Replacements in a Minibinder Against a Manganese ABC Transporter ATP-Binding Protein

The target is the manganese ABC transporter ATP-binding protein from Bacteria, and the chain used here may be only one domain of it. Proteins of this family use ATP to power transport across a membrane. The binder is a minibinder of 74 residues. Structures and outcomes alike are computed here, not measured, so whether any of these designs really binds is unknown.

Target sequence: MKSADPIVEVDGMSVEIGSERVLRSVSLTVERGSCHCIVGPNGAGKSTLLAALLGRVEFGGSARIHWRGDGRIGFVPQRTEIEPSVPITACEFLALGRSRRPVFAGVGRRRRREIAYLLERVGLPSHADLPLSGLSGGELQRLLLANAIDPMPELLIMDEPTAGLDIEGSDRFEAVLANLRDASAPSILMVSHDLAQVHRLADEVTVLDRKVLQRGAPGEALAGIGGGGVYDFRGQS
Starting design: DIYFFFAKLFREYVKKNDIDEKEEDFLFLFFMIVISILRKENGNLDDDNIDDDDIDFFYDSMDYFRDLYRRRKR

A model of the two together, with the target as the first chain:
Amino acid sequence: MKSADPIVEVDGMSVEIGSERVLRSVSLTVERGSCHCIVGPNGAGKSTLLAALLGRVEFGGSARIHWRGDGRIGFVPQRTEIEPSVPITACEFLALGRSRRPVFAGVGRRRRREIAYLLERVGLPSHADLPLSGLSGGELQRLLLANAIDPMPELLIMDEPTAGLDIEGSDRFEAVLANLRDASAPSILMVSHDLAQVHRLADEVTVLDRKVLQRGAPGEALAGIGGGGVYDFRGQS
Amino acid sequence: DIYFFFAKLFREYVKKNDIDEKEEDFLFLFFMIVISILRKENGNLDDDNIDDDDIDFFYDSMDYFRDLYRRRKR
């Protein structure tokens, strides 16, 4: 059966990087308001799929995003992609690029109050004036989530958002995400290698290894791939 | 679509300036925010209404974020 209300439609997406065929005719849909997770072994092309959808790499085939509102995408990268030694505060980070007025002229009082509220909602109530380098890995990841959801996107894309966090950091991130989903119900496309997380969060799963191997609800799509918690993902072709 | 129009300009900017992967990742976070400003100001999602001032704002923004990134060791 075809999707009734897709926000993302990918048809035959192919990506080559150098001589490597990283994605080989990948097709998938993301239902509006759902959480769709991509799983697969290292080297499966998961981050490349996200990069293609974000317009960072060229691809064959087609991809469409069916906007109903402002057409905003929020993106939460894996935290290792961010340079925390950039000399800005958490408040300045969240203020960057949100108007044609330059941030070096100062963040206005109203905007500071808006940012303070946003920081509180992601569990950073005292962190506005801290440099990025003063944040823990989990705190930085929650700041990246704050950046992605203000203003609220129609589509939230996340690339292994809790990878490398300890249990407490991962739990805090998921709690913030759960509150966001309850309040706003954004459409979510997420790459994760944590099968227990996928079972908790996903409405639908795509198993990727350069091609789509299977898709469906978590219980069906993940059948035959290691149990919950720690998993043994054997990406044999 | 205005997003993918500027995504192409972003890719060309990265290539032209020999921007490495870490700097590109930093810039990309703000690229999406810049596009949000441009959409809000133009009131539509189509790239038919993109003018030279929009393109100048995009490049000025990228140059600003690059300058900020270069200060990362201070």
């Amino acid at each position: 059966m075809k999707s009734a209300d897709p926000i993302v439609e990918v048809d035959g997406m192919s990506v080559e990087i150098g001589s490597e065929r990283v994605l080989r005719s990948v097709s998938l849909t993301v239902e509006r308001g759902s959480c769709h997770c991509i799983v697969g072994p290292n080297g499966a092309g998961k981050s490349t799929l996200l990069a293609a959808l974000l317009g960072r790499v060229e691809f064959g085939g087609s991809a469409r995003i069916h906007w109903r509102g402002d057409g905003r995408i929020g993106f939460v990268p894996q935290r290792t992609e961010i340079e925390p030694s950039v000399p800005i505060t958490a408040c300045e980070f969240l203020a960057l690029g949100r108007s044609r007025r330059p941030v070096f002229a100062g963040v206005g009082r109203r905007r500071r109050r808006e940012i303070a509220y946003l920081l509180e909602r992601v569990g950073l109530p005292s962190h506005a004036d801290l440099p990025l380098s003063g944040l823990s890995g989990g705190e930085l990841q929650r700041l990246l989530l704050a950046n992605a959801i203000d203003p609220m996107p129609e589509l939230l894309i996340m690339d292994e958002p809790t990878a490398g966090l300890d249990i407490e950091g991962s739990d805090r991130f998921e709690a913030v995400l759960a509150n966001l989903r309850d309040a706003s119900a954004p459409s979510i496309l997420m790459v994760s290698h944590d099968l227990a997380q996928v079972h908790r969060l996903a409405d639908e799963v795509t198993v990727l290894d350069r091609k789509v191997l299977q898709r469906g609800a978590p219980g069906e799509a993940l059948a035959g791939i290691g149990g919950g918690g720690v998993y043994d993902f054997r990406g044999q072709s | 679509d205005i997003y993918f129009f500027f995504a192409k300009l972003f890719r060309e900017y990265v290539k032209k300036n020999d921007i490495d992967e870490k700097e590109e990742d930093f810039l990309f976070l703000f690229f999406m925010i810049v596009i949000s400003i441009l959409r809000k100001e133009n009131g539509n999602l189509d790239d038919d209404n993109i003018d030279d001032d929009d393109i100048d704002f995009f490049y000025d923004s990228m140059d600003y974020f690059r300058d900020l990134y270069r200060r990362r060791k201070r």

In the starting model, three binder helices lie against the target. Helix 2 supplies the greasy centre: the binder's F28 packs on the target's L54, R56 and F75, its L29 on P77, I82 and F93, and its F30 on F93 and L96. Helix 1 adds Y3 and F4, which pack near L54, G55 and I65, and R11, which hydrogen-bonds to the backbone of the target's G55 and forms a salt bridge with E58. Charge pairs surround the centre. The binder's E24 and D25 meet the target's R56, while E41 and D54 meet R100. D25 also sits close to the target's E81, which has the same charge. On helix 3, L68 and R72 pack against V86, and in a loop, L45 packs on W67 and G71.

Trial 1. Two replacements on helix 2 are made together in the starting design: L to K at position 29 and I to M at position 37. Does the predicted interface survive them?

Result: The pair scores far below the starting design, which remains the running best. L29 had packed on the target's P77, I82 and F93, and I37 on G97 and S99. The new model is too uncertain for its contacts to be read. A likely reason is that K29 brings a charge into a greasy pocket, but this trial cannot separate the two replacements.

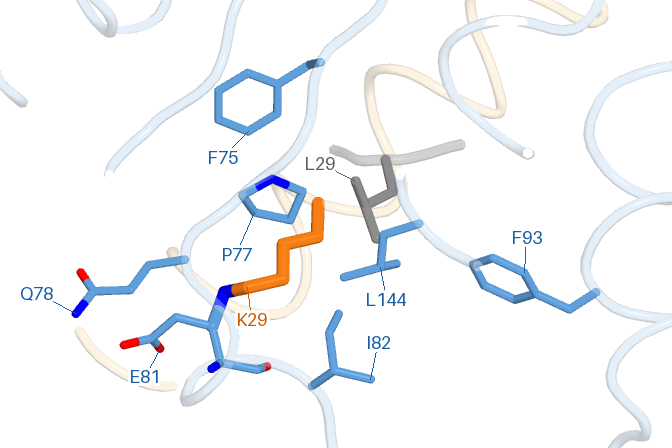
Close-up of L29K, with the target's F75, P77, Q78, E81, I82, F93 and L144; the old side chain is gray, the new one orange and the target's residues blue. Only one of the repeated predictions is pictured each time, with dashes for its possible hydrogen bonds; the text follows the consensus of the predictions, so the two can differ.

Trial 2. The next replacement is V to I at position 34 on helix 2, made in the starting design. What does one extra carbon do here?

Result: The predicted effect is neutral, and the running best stays. Neither V34 nor I34 has a steady contact with the target, which probably explains why so similar a side chain changes little.

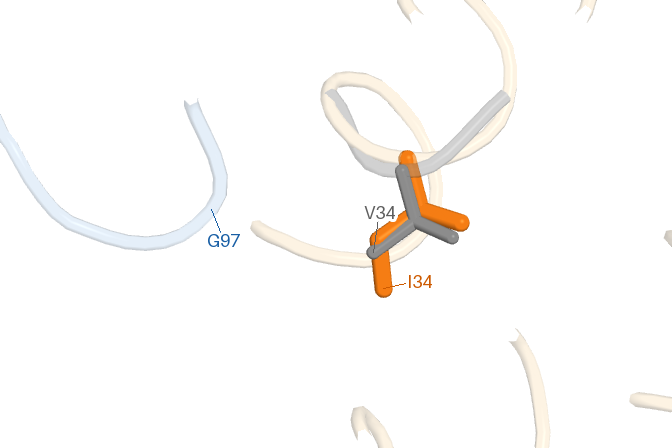
Close-up of V34I, with the target's G97.

Trial 3. In the loop after helix 2, L to F at position 45 is made in the starting design. Is a larger, aromatic side chain useful there?

Result: It scores level with the running best, which is kept. L45 packed on the target's W67 and G71, whereas F45 holds no steady contact. The binder's E41 also stops packing on R100. Since the score hardly moves, the loop contact probably contributes little to predicted binding.

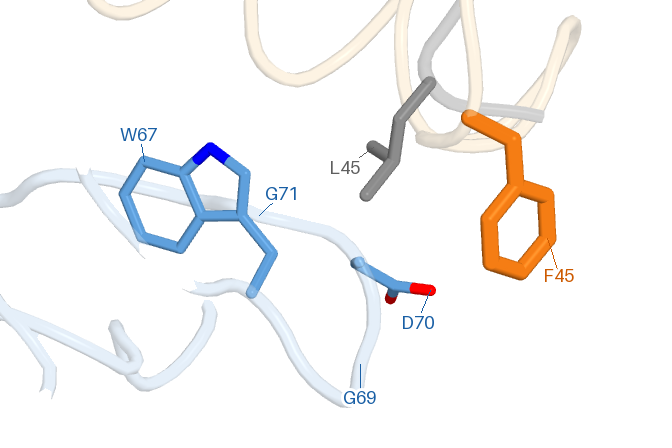
Close-up of L45F, with the target's W67, G69, D70 and G71.

Trial 4. Back on helix 2 of the starting design, D to N at position 25 removes a negative charge and keeps nearly the same shape. Is the charge worth having?

Result: The replacement is predicted to boost binding, and D25N is carried forward in the new running best. D25 had a salt bridge with the target's R56 but lay near the like-charged E81. N25 gives up the salt bridge, hydrogen-bonds to both R56 and E81, and still packs on E81. Relief of the repulsion between two acids is the likely gain.

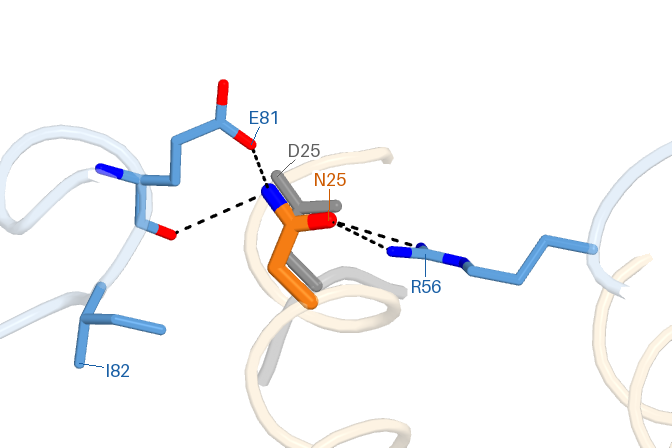
Close-up of D25N, with the target's R56, E81 and I82.

Trial 5. Two replacements join the running best: A to L at position 7 on helix 1 and R to L at position 72 on helix 3. Does more greasy bulk help?

Result: The modelled interaction gets weaker, so neither is kept. L7 still packs on the target's G55, as A7 did. R72 had packed on E83, S85 and V86, but L72 holds nothing steadily. The binder's Y3, F4 and N25 each lose a contact as well. The added bulk may disturb the fit, though the trial does not show which replacement is responsible.

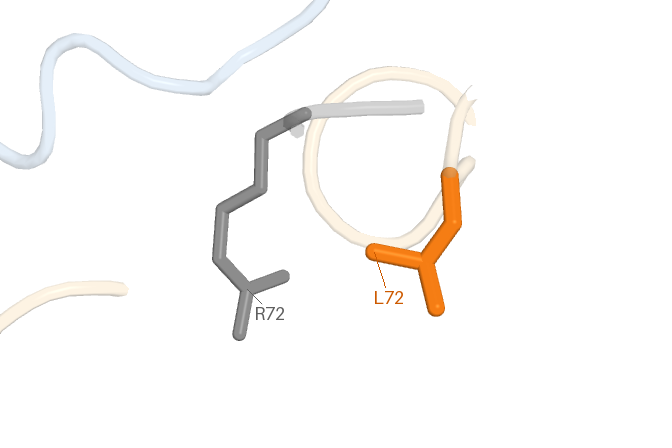
Close-up of R72L, with the old binder laid onto the new pose and no target residue close enough to be drawn.

Trial 6. On helix 2 of the running best, E to S at position 24 swaps a charged side chain for a small polar one. How much does the charge matter?

Result: Predicted binding is essentially unchanged, and E24 stays. E24 packs on the target's R56 and forms a salt bridge with it, while S24 keeps a hydrogen bond to the same residue. That remaining polar contact may be enough to hold the score.

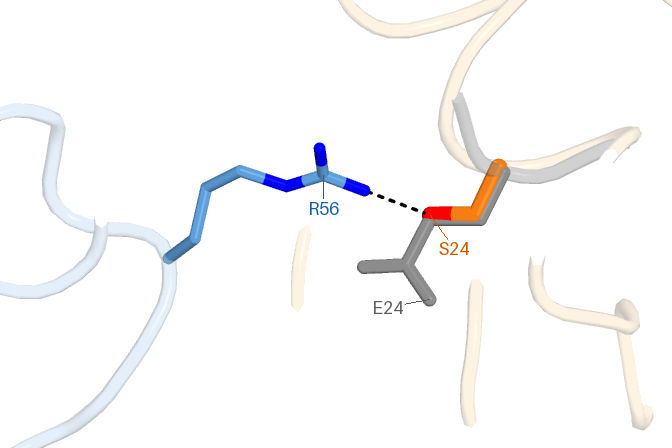
Close-up of E24S, with the target's R56.

Trial 7. On helix 1, F to R at position 4 is made in the running best. Can this position take a long, charged side chain?

Result: The change comes out even, and the running best stands. F4 packs on the target's G55, and R4 makes only a faint contact with F59. The contacts do not explain why losing an aromatic side chain costs so little.

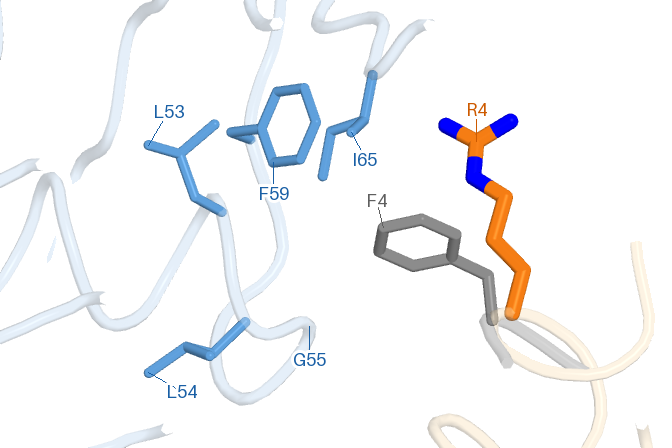
Close-up of F4R, with the target's L53, L54, G55, F59 and I65.

Trial 8. The loop is tried again in the running best, with L to M at position 45. Does a more flexible greasy side chain do better?

Result: No real difference is predicted, and L45 stays. L45 packs on the target's W67, D70 and G71, and M45 touches the same three only lightly. L68 and R72 of the binder each lose a contact too. As with F45, weaker contact here leaves the score about where it was.

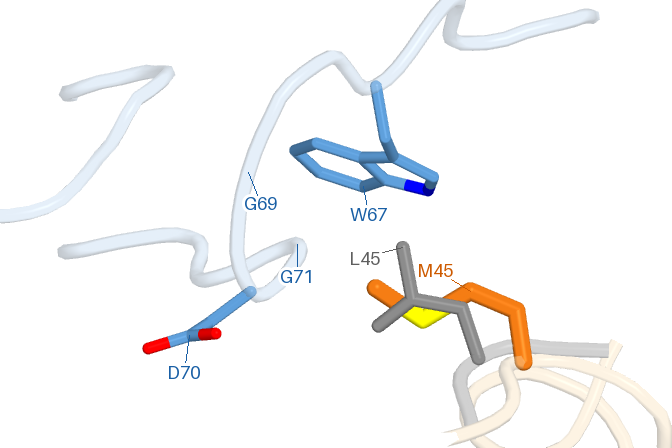
Close-up of L45M, with the target's W67, G69, D70 and G71.

Trial 9. Two replacements are made together in the running best: S to N at position 36 on helix 2 and F to Y at position 57 on helix 3. Do larger polar groups add anything?

Result: The pair scores neither clearly above nor clearly below the running best, which is kept. S36 hydrogen-bonds to the target's R72, while N36 packs on R72 and hydrogen-bonds to the backbone of I73. Y57 packs on R100 just as F57 did. Small gains and losses elsewhere may cancel out.

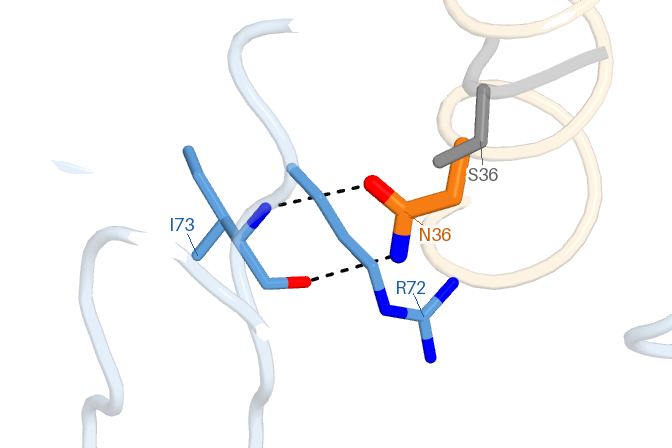
Close-up of S36N, with the target's R72 and I73.

Trial 10. On helix 1 of the running best, R to Y at position 11 trades a positive charge for an aromatic ring. Can the ring take over?

Result: The replacement is predicted to diminish binding, and R11 is retained. R11 hydrogen-bonds to the backbone of the target's G55, packs on R56 and forms a salt bridge with E58. Y11 has no steady contact. The likely cause is the loss of a positive charge that suits E58, along with the other contacts.

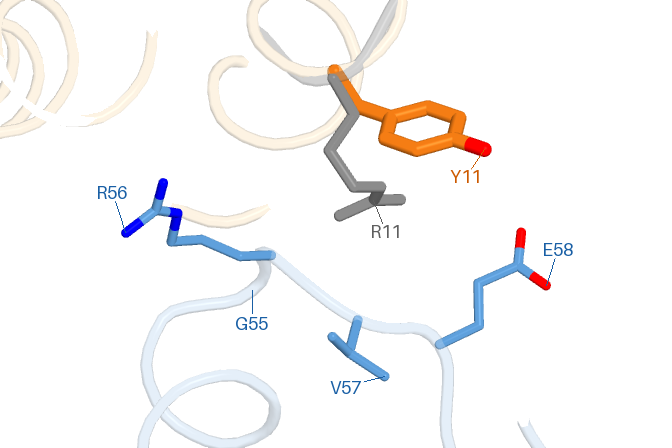
Close-up of R11Y, with the target's G55, R56, V57 and E58.

Trial 11. In the loop before helix 3, D to E at position 48 lengthens an acid in the running best. Does the extra reach matter?

Result: The score holds steady, and the running best is unchanged. Neither D48 nor E48 touches the target steadily, and the charge is the same, so a small effect is unsurprising. S36 and L68 of the binder each lose a contact in this model.

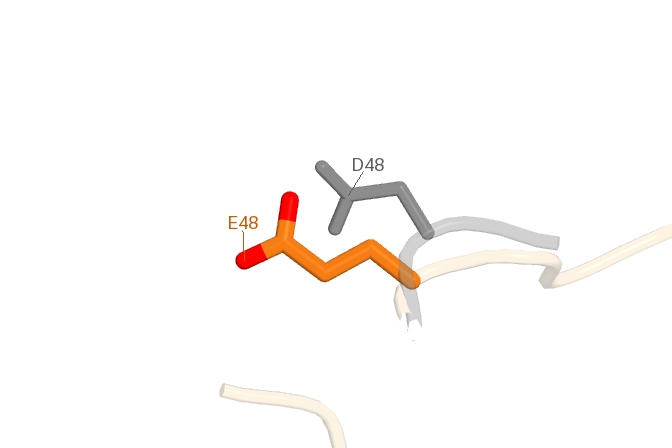
Close-up of D48E, with no target residue close enough to be drawn.

Trial 12. Two helix 2 replacements enter the running best together: F to M at position 30 and I to V at position 35. Is the aromatic ring at position 30 essential?

Result: The two designs are predicted to be on a par, and the running best remains. M30 packs on the target's F93 and L96, exactly as F30 does, and position 35 has no steady contact either way. A greasy side chain that reaches the same residues may be sufficient at position 30.

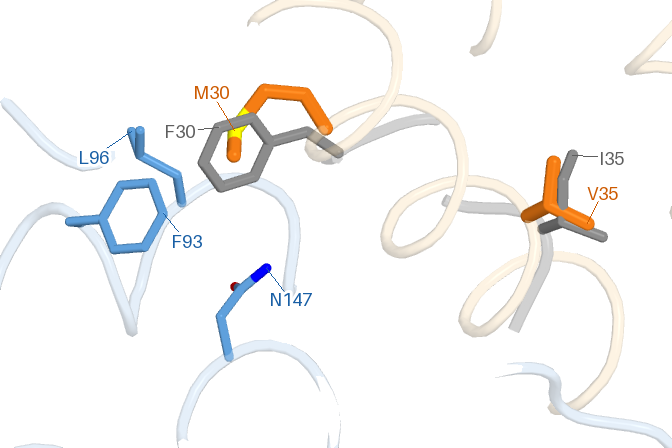
Close-up of F30M and I35V, with the target's F93, L96 and N147.

Trial 13. Also on helix 2 of the running best, F to H at position 28 is paired with I to M at position 37. Does a more polar ring fit the centre?

Result: The predicted effect is close to nil, so neither is carried forward. F28 packs on the target's L54, R56 and F75. H28 loses F75 but gains a hydrogen bond to the backbone of L54, which may compensate. M37 packs on R98 and S99, as I37 does in the running best.

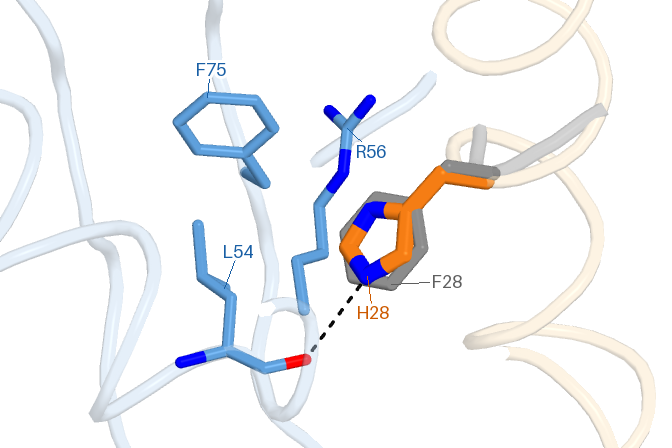
Close-up of F28H, with the target's L54, R56 and F75.

Trial 14. At position 36 on helix 2 of the running best, S to W introduces a very large side chain. Is there a use for it?

Result: It ties with the running best, and S36 stays. The hydrogen bond from S36 to the target's R72 gives way to packing of W36 on R72 and P151. Contacts made by the binder's M32 and L68 are lost, which may offset the new packing.

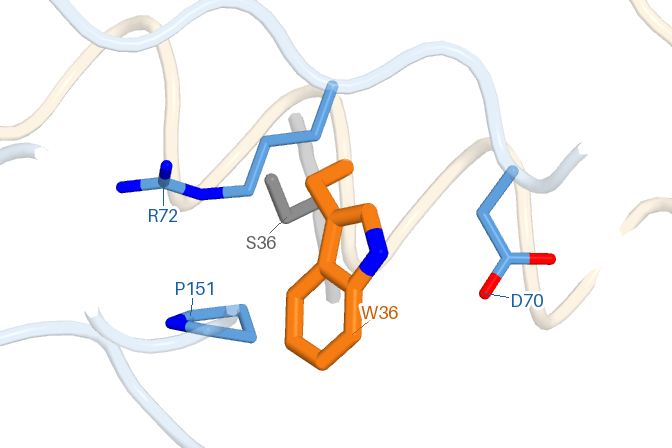
Close-up of S36W, with the target's D70, R72 and P151.

Trial 15. Two arginines are replaced together in the running best: R to I at position 39 on helix 2 and R to A at position 72 on helix 3. Can the interface spare them?

Result: The design scores above the running best, and both replacements are carried forward. R39 had hydrogen-bonded to the backbone of the target's G71, while I39 packs on D70. R72 had packed on E83, S85 and V86; A72 keeps V86, and its own backbone hydrogen-bonds to S85. The binder's I33 gains packing on F93 and L96, which may outweigh the loss of R11's salt bridge with E58. The two replacements cannot be credited separately.

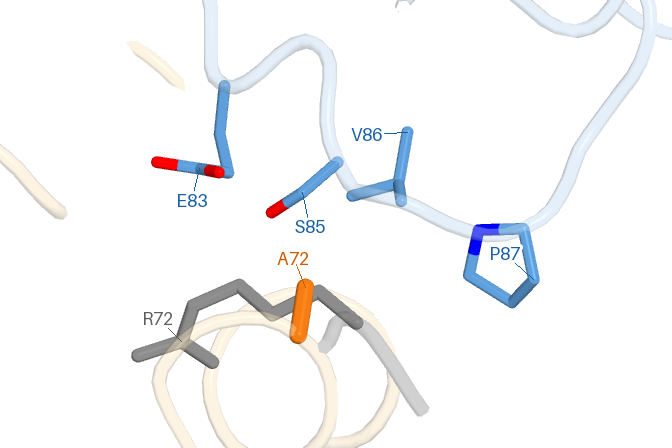
Close-up of R72A, with the target's E83, S85, V86 and P87.

Trial 16. The loop residue changes once more in the running best, with L to D at position 45. Does an acid do harm there?

Result: Predicted binding barely shifts, and L45 is kept. L45 packs on the target's W67, and D45 has no steady contact. The small effect again suggests that this loop contact adds little.

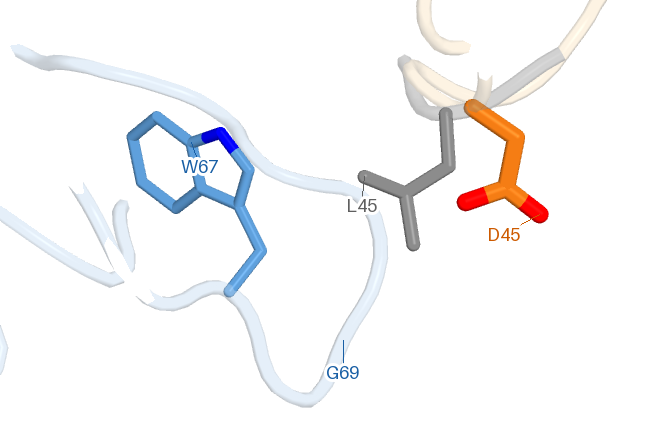
Close-up of L45D, with the target's W67 and G69.

The overall best is therefore the design from trial 15, which carries D25N, R39I and R72A and is predicted to bind better than the starting design.

Final design: DIYFFFAKLFREYVKKNDIDEKEENFLFLFFMIVISILIKENGNLDDDNIDDDDIDFFYDSMDYFRDLYRRAKR

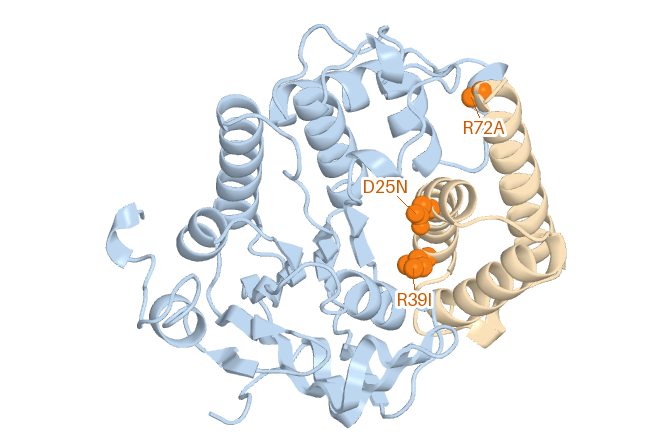
The whole final complex, with the target in pale blue, the binder in pale orange and the side chains that differ from the start as orange spheres.

What does this target want from a binder? The predictions favor a greasy face on helix 2, where L29, F30 and I33 meet the target's P77, I82, F93 and L96. Methionine seems acceptable at position 30. A charge at position 29 is best avoided, with some doubt, because L29K was tried only alongside I37M; the same I37M beside F28H did little harm.

Near the target's R56 and E81, position 25 favors a neutral polar side chain such as N over an acid. Position 24 accepts either E or S. Position 11 favors R, whose contacts with G55 and R56 persist in the final model, and Y is a poor substitute.

At position 72, small A appears in a better design and bulky L in a worse one, but each came with a second replacement, so the preference is tentative. The same caution applies to I at position 39. Position 45 tolerates F, M and D, so it offers little to gain. The binder's E41 and D54 form salt bridges with the target's R100 in the final model; neither was varied, but keeping acids there is a sensible default.